# Shaping a minibinder against a bacterial reactive intermediate/imine deaminase

The binder covers a mostly helical surface of a bacterial reactive intermediate/imine deaminase. Phenylalanine and isoleucine side chains form a nonpolar patch there, bordered by charged residues and neighboring loops. All structures and binding effects described here are computed, and none has been measured.

Target sequence: MKKIINSSDAPSAIGTYSQAVLADKFLYISGQIPLEPSSMKLVEGVDNQIRKVFQNISAILKEAEMDFSNIIKLNILLDDLENFSLVNEIMSEIFIEPYPARAAYEVSKLPKNSSIEIETIAFKDSDN

Starting binder, 76 residues: RRLRRARAAPPPELYRIMHVAIAGAEFGGDSSRQEETRARLAPLREEGRRAYALFKARRISEREFRATIIRILESL

Backbone model:
């Protein structure tokens, strides 16, 4: 069974995609960029952008009755791999062992000239 | 609320519950106040980390560790 997940506290979908799709116990969250949900404008500063992406992910998780502990995979797209160490610092504030699976790589360009985009898969344990 | 799980969880899971709850409070709140919220939550995160370290070092009991974590969770 598939269910569309949509949080008003994360940027609304403005194209041919859903904000997130819950398929059975797996939540597939579309790549999040650091937009303020109300204005749809990018936040300024790489640190702020990384934190904003996680805030948008958190809002979507909450709508699906999940939290950061349900994340099993992150794909981290950066416009500059030198920012990966800052991603690690911020992730250490959010995650504790066991960590989610992760990939990180540099791309030539991200939507709206974002410094970061994160694609997330989460899994709902039966007794959350 | 996570308090039911926190009252029953073994210590490593209890620490994870607290860590996740603090992150959720930081990232799930009003974005216009996120820096202020992060500053308020940082001492709680450090207090929980220290309590877990003291528990692992056998400097405090499991009961004392749990009481500390539950108080932190109740303050969120």
């Amino acid at each position: 069974m598939k269910k569309i997940i949509n949080s008003s506290d994360a940027p609304s979908a403005i194209g041919t995609y859903s904000q997130a799709v819950l398929a059975d116990k797996f939540l597939y969250i579309s790549g999040q960029i650091p937009l303020e949900p109300s204005s749809m404008k990018l936040v300024e500063g790489v640190d702020n952008q990384i934190r904003k992406v996680f805030q948008n992910i958190s809002a979507i998780l909450k709508e699906a009755e999940m939290d950061f502990s349900n994340i099993i995979k992150l794909n981290i797209l950066l416009d500059d791999l030198e920012n990966f160490s800052l991603v690690n610092e911020i992730m250490s504030e959010i995650f504790i062992e066991p960590y989610p699976a992760r990939a990180a790589y540099e791309v030539s360009k991200l939507p709206k000239n974002s410094s970061i985009e994160i694609e997330t898969i989460a899994f709902k344990d039966s007794d959350n | 609320r996570r308090l039911r799980r926190a009252r029953a969880a073994p210590p490593p899971e209890l620490y994870r519950i607290m860590h996740v709850a603090i992150a959720g409070a930081e990232f799930g709140g009003d974005s216009s106040r996120q820096e202020e919220t992060r500053a308020r939550l940082a001492p709680l995160r450090e207090e929980g980390r220290r309590a877990y370290a003291l528990f692992k070092a056998r400097r405090i009991s499991e009961r004392e560790f749990r009481a500390t974590i539950i108080r932190i969770l109740e303050s969120l």

The binder's second helix supplies most of the contacts, running from target Ile96 across Ile94 and Phe68 toward Arg51. Each variant makes one mutation in the running best, initially the starting design, and is compared with it.

## Variant 1: His19 to Asn

Mutating binder His19 to Asn makes the modelled interface deteriorate sharply. In the second helix, the histidine hydrogen bonds to the backbone of target Glu93 and lies against Phe95 and Ile96. The shorter asparagine may be unable to do both jobs, but the variant has no reliable pose in which to check this. His19 stays.

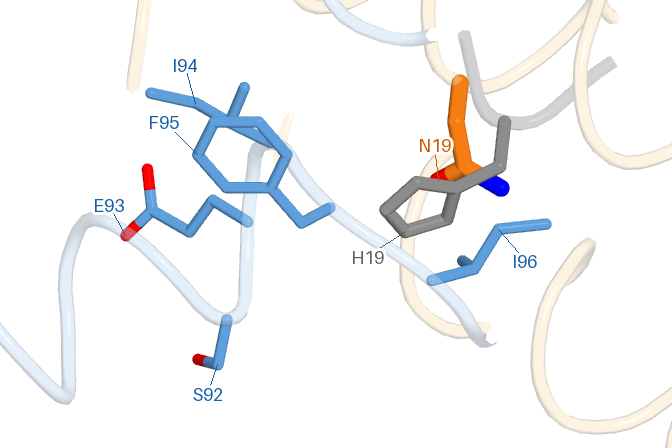
His19 to Asn beside target residues Ser92 to Ile96, with the old side chain gray, the new one orange and the target's residues blue. Throughout, dashed lines are the polar contacts of just the one model drawn; only those that persist from model to model count as bonds in the text.

## Variant 2: Gly24 to Met

Changing binder Gly24 to Met is computed to be favorable. This second-helix glycine only grazes target Phe68, whereas methionine rests against Ser58, Lys62, Asp67 and Phe68. The backbone of binder Phe27 also gains a hydrogen bond to target Ser58. The flexible, nonpolar chain appears to fill vacant space, and this variant becomes the running best.

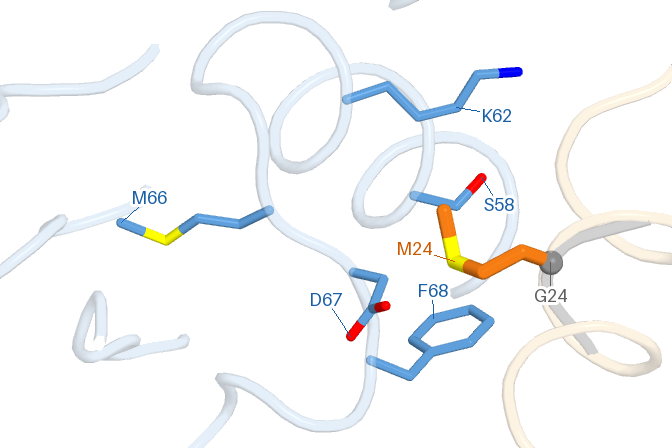
Gly24 to Met with target Ser58, Lys62, Met66, Asp67 and Phe68.

## Variant 3: Tyr15 to Phe

With binder Tyr15 mutated to Phe, the modelled interface is essentially unchanged. Either ring packs against target Ile96 from the second helix, suggesting that the hydroxyl adds little. Tyr15 is retained.

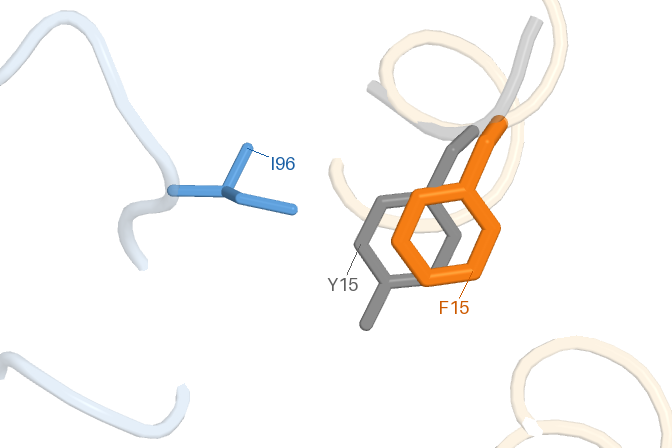
Tyr15 to Phe beside target Ile96.

## Variant 4: Thr68 to Val

Mutating binder Thr68 to Val is computed to be neutral. The position lies in the fourth helix, where neither residue makes lasting contact with the target. The mutation is not kept.

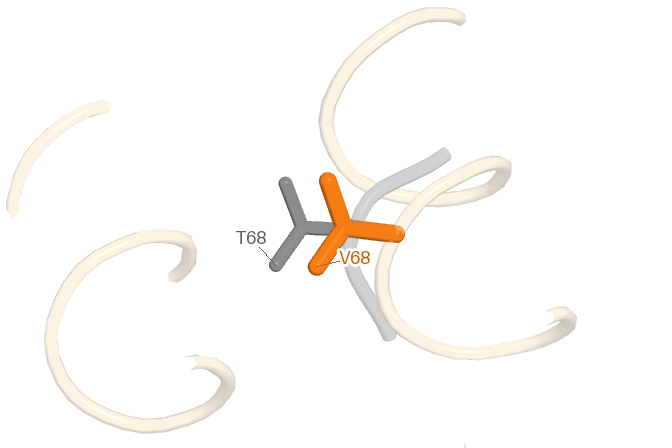
Thr68 to Val, with no target residue near enough to draw.

## Variant 5: Met24 to Glu

When binder Met24 changes to Glu, the modelled interface deteriorates. Glutamate hydrogen bonds to target Ser58 and the Phe68 backbone, but loses the packing on Lys62 and brings a negative charge near Asp67. Binder Phe27 also loses its backbone bond to Ser58. Repulsion and the cost of shedding water probably outweigh the new bonds, and Met24 remains.

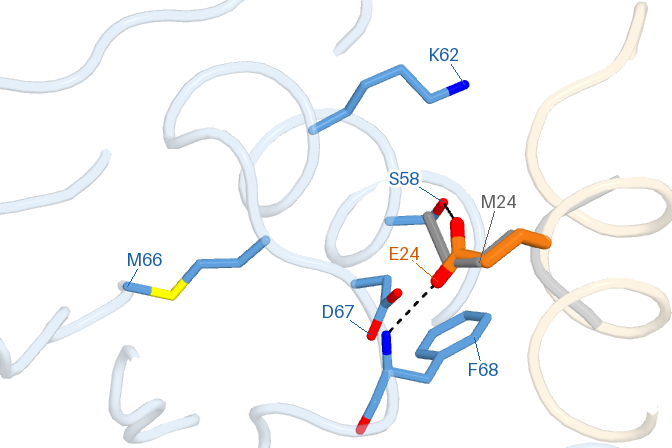
Met24 to Glu with target Ser58, Lys62, Met66, Asp67 and Phe68.

## Variant 6: Gly28 to Tyr

The mutation of binder Gly28 to Tyr is computed to be strongly unfavorable. Gly28 sits in the loop after the second helix, its backbone hydrogen bonded to target Lys62. No dependable pose emerges with tyrosine, perhaps because the loop needs glycine's small size or conformational freedom. Gly28 stays.

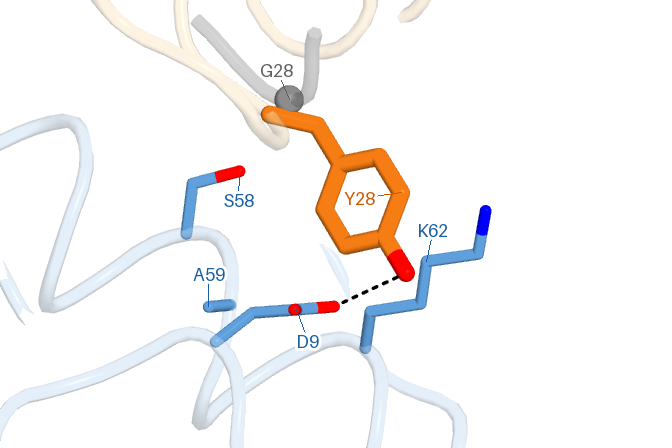
Gly28 to Tyr with target Asp9, Ser58, Ala59 and Lys62.

## Variant 7: His19 to Asn

Binder His19 to Asn, now alongside Met24, is again computed to be strongly unfavorable. Asparagine still touches target Ile96, but loses histidine's packing on Phe95 and its hydrogen bonds to the backbone of Glu93 and Ile94. Binder Arg16 gains contact with target Pro98, and binder Arg45 with Glu93, apparently without making up the loss. The mutation is discarded.

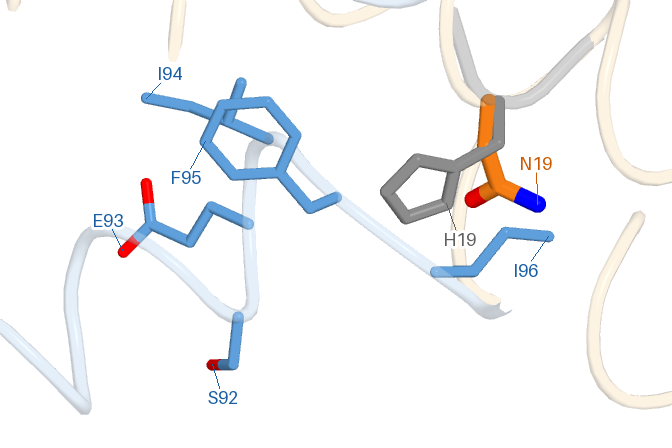
His19 to Asn beside target residues Ser92 to Ile96.

## Variant 8: Glu26 to Arg

Mutating binder Glu26 to Arg leaves the modelled interface about as good as before. This second-helix glutamate forms a salt bridge with target Arg51 but lies near the like-charged Glu93. Arginine pairs with Glu93 instead, while binder Phe27 loses its packing on target Gln55. Trading one charged partner for another seems to gain nothing, and the running best stands.

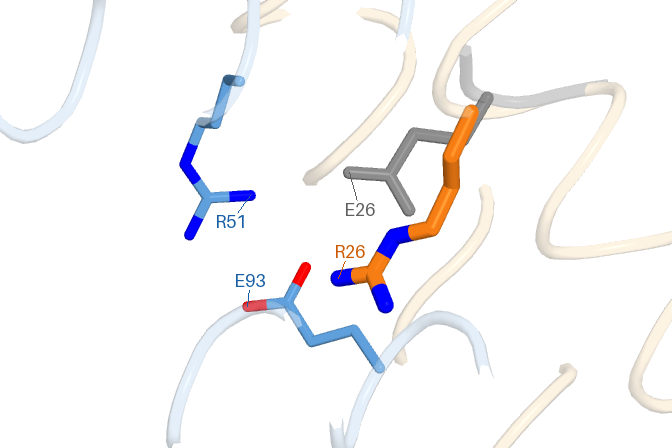
Glu26 to Arg with target Arg51 and Glu93.

## Variant 9: Arg16 to Gln

The modelled interface deteriorates when binder Arg16 becomes Gln. Both residues pack on target Ile96 from the second helix, so the contacts do not explain the difference. Arginine's length or charge may matter, and it is retained.

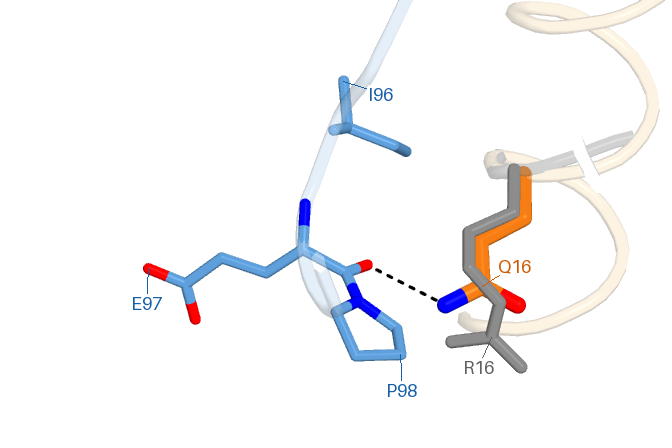
Arg16 to Gln with target Ile96, Glu97 and Pro98.

## Variant 10: Phe27 to Ser

Changing binder Phe27 to Ser is computed to be highly unfavorable. At the end of the second helix, Phe27 nestles among target Arg51, Phe54, Gln55, Phe68 and Ile94, with backbone hydrogen bonds to Gln55 and Ser58. The serine variant cannot be placed with confidence, plausibly because a small polar side chain leaves the nonpolar patch unfilled. Phe27 stays.

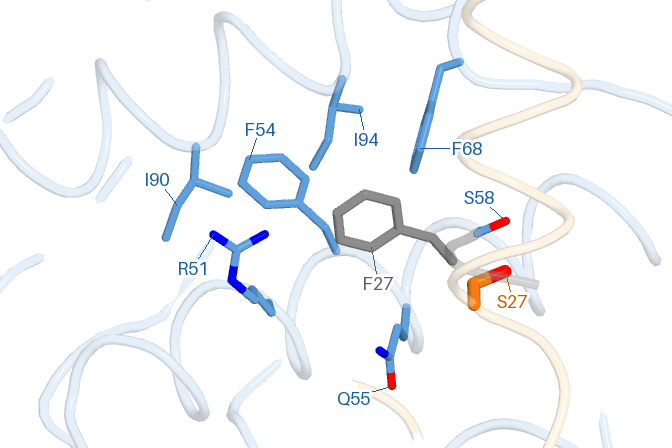
Phe27 to Ser among target Arg51, Phe54, Gln55, Ser58, Phe68, Ile90 and Ile94.

## Variant 11: Ser31 to Asn

Binder Ser31 to Asn makes no clear difference to the modelled interface. The loop serine hydrogen bonds to target Glu36 and Lys52, while asparagine keeps only the Glu36 bond. The link to Lys52 therefore seems dispensable. The mutation is not carried forward.

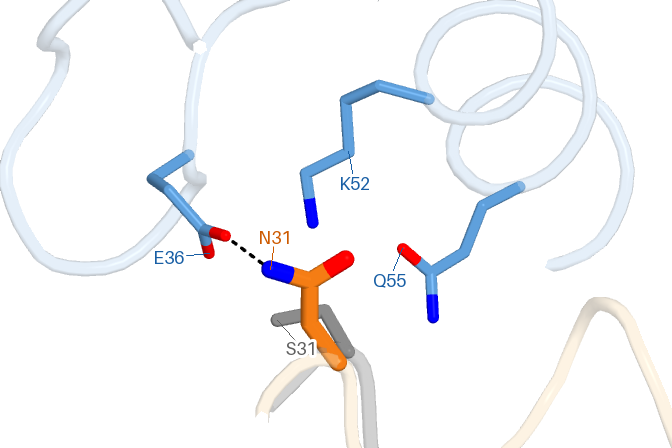
Ser31 to Asn with target Glu36, Lys52 and Gln55.

## Variant 12: Arg38 to Ala

Shortening binder Arg38 to Ala is computed to be unfavorable. From the third helix, arginine packs against target Arg51 despite their shared charge, whereas alanine makes no persistent target contact. The packing may be worth more than the repulsion costs, and Arg38 remains.

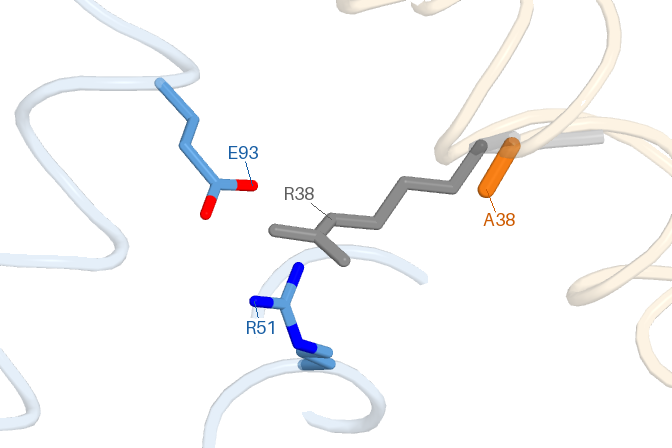
Arg38 to Ala with target Arg51 and Glu93.

## Variant 13: Met24 to Leu

With binder Met24 changed to Leu, the modelled interface deteriorates severely. Methionine lies along target Ser58, Lys62, Asp67 and Phe68, but leucine yields no trustworthy pose. Both are nonpolar, so shape is the likely difference: a branched chain may not fit where a slender one does. Met24 is kept.

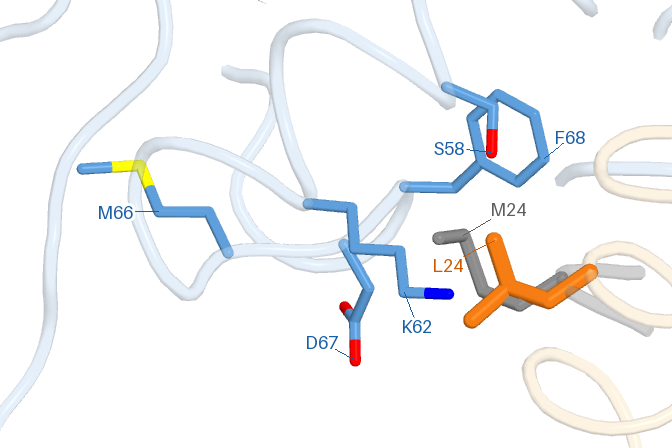
Met24 to Leu with target Ser58, Lys62, Met66, Asp67 and Phe68.

## Variant 14: Gly28 to Phe

Mutating binder Gly28 to Phe is computed to be very unfavorable. The ring touches target Ala59 and Lys62, and binder Arg16 reaches target Pro98. However, both the glycine's backbone bond to Lys62 and the packing of binder Met24 on Lys62 disappear. As with tyrosine, bulk seems to disturb this loop's close approach, and Gly28 stays.

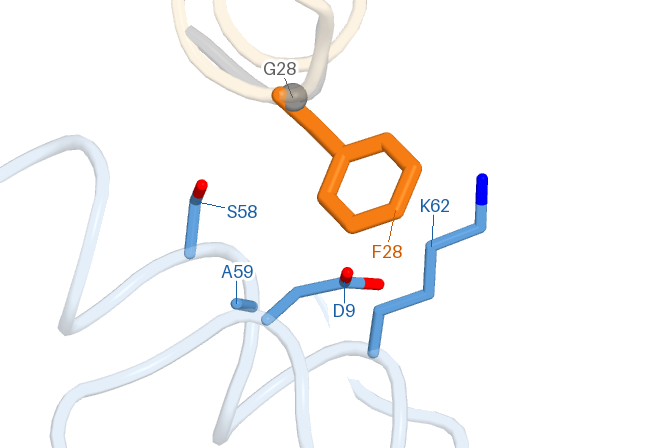
Gly28 to Phe with target Asp9, Ser58, Ala59 and Lys62.

## Variant 15: Arg16 to Ala

Binder Arg16 to Ala causes the modelled interface to deteriorate. Alanine scarcely reaches target Ile96, on which arginine packs. Since glutamine keeps that contact and also does worse, merely touching Ile96 is apparently not enough. Arg16 remains.

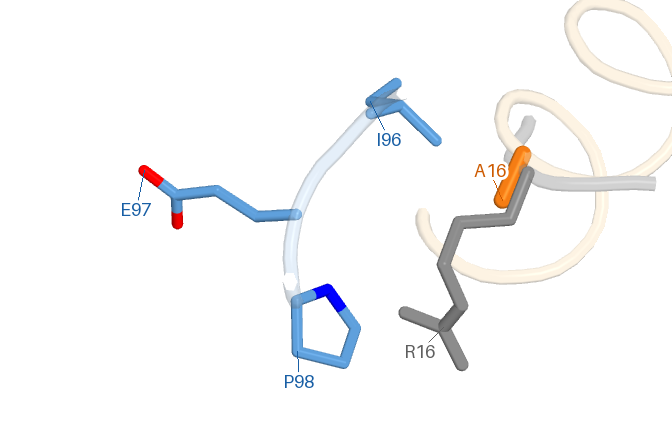
Arg16 to Ala with target Ile96, Glu97 and Pro98.

## Variant 16: Glu26 to Met

When binder Glu26 becomes Met, the modelled interface improves. Methionine has no stable target contact, so both the salt bridge to target Arg51 and the repulsion from Glu93 vanish. Binder Arg2 gains a salt bridge to target Asp67. Binder Phe27 gains packing on target Ile90 while losing its packing on Gln55 and its backbone bond to Ser58. The benefit may be indirect, with an uncharged neighbor letting Phe27 settle differently. This variant becomes the running best.

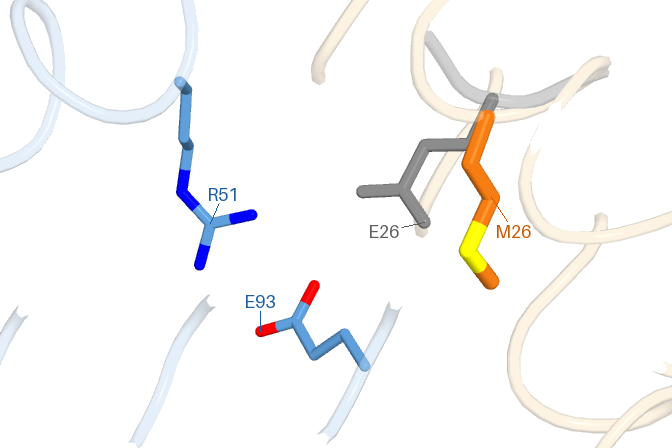
Glu26 to Met with target Arg51 and Glu93.

## Variant 17: Phe27 to Leu

Replacing binder Phe27 with Leu is computed to be markedly unfavorable. Leucine still meets target Phe54, Phe68 and Ile94 and adds packing and a backbone bond at Gln55, but no longer reaches Arg51 or Ile90. Elsewhere, binder Arg2 loses its bridge to Asp67, His19 its bond to Ile94, and Met24 its contact with Lys62. Together with the serine result, this suggests that the patch needs a full aromatic ring. Phe27 is retained.

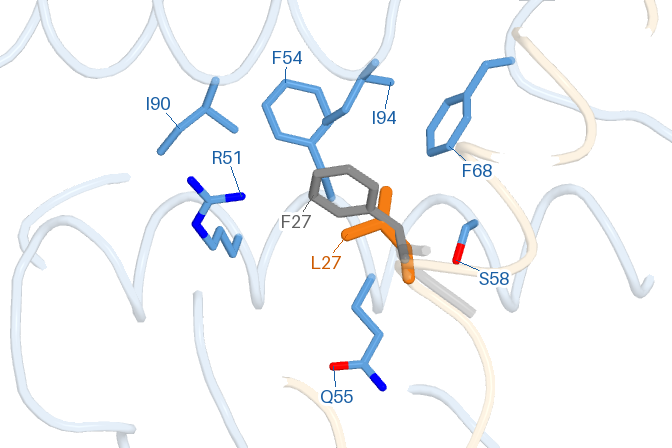
Phe27 to Leu among target Arg51, Phe54, Gln55, Ser58, Phe68, Ile90 and Ile94.

## Variant 18: His19 to Leu

The modelled interface deteriorates greatly on mutating binder His19 to Leu. Leucine preserves packing on target Ile96 but cannot donate histidine's hydrogen bonds to the backbone of Glu93 and Ile94. Binder Tyr15 also loses contact with Ile96. Given the asparagine results, the position seems to need both reach and a hydrogen-bond donor. His19 stays.

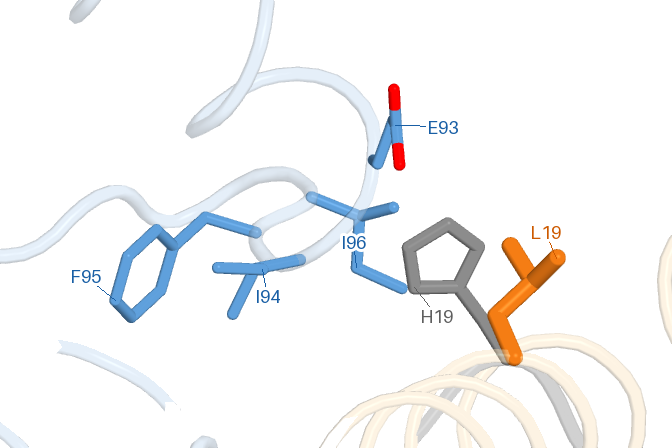
His19 to Leu beside target residues Glu93 to Ile96.

## Variant 19: Val20 to Leu

Changing binder Val20 to Leu is computed to be roughly neutral. In the second helix, leucine adds target Phe68 to valine's contacts with Asp67 and Ser69. Binder His19 now packs on target Glu93 and Ile94 and hydrogen bonds to the Ser92 backbone instead of theirs, while binder Arg2 loses its salt bridge. These gains and losses may cancel, and Val20 is kept.

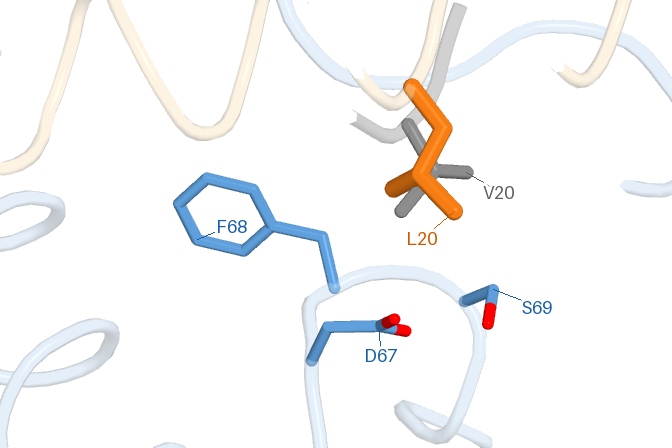
Val20 to Leu with target Asp67, Phe68 and Ser69.

## What the target wants from a binder

The best design carries Gly24 to Met and Glu26 to Met. Its interface is predicted with confidence and is computed to be far more favorable than that of the starting design.

Final sequence: RRLRRARAAPPPELYRIMHVAIAMAMFGGDSSRQEETRARLAPLREEGRRAYALFKARRISEREFRATIIRILESL

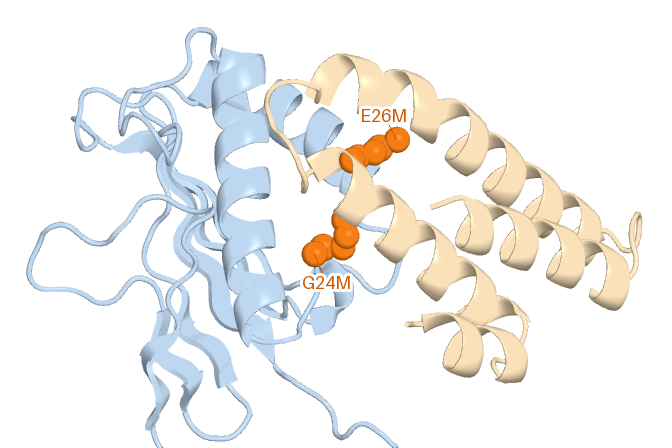
The final complex, with the target pale blue, the binder pale orange and the side chains that differ from the start as orange spheres.

The predictions favor an interface carried by the binder's second helix. Phe27 supplies an aromatic ring for the patch formed by target Phe54, Phe68, Ile90 and Ile94. Binder His19 hydrogen bonds to the backbone of target Glu93 and Ile94, and binder Met24 fits an unbranched, nonpolar chain between target Ser58, Lys62, Asp67 and Phe68.

Around this core, the predictions prefer the binder's long arginines at 16 and 38, glycine at 28, and methionine over either charged residue tested at 26. Binder positions 15, 20, 31 and 68 tolerate the conservative mutations tried. They argue against smaller side chains at binder position 27, asparagine or leucine at 19, branching or negative charge at 24, and aromatic bulk at 28.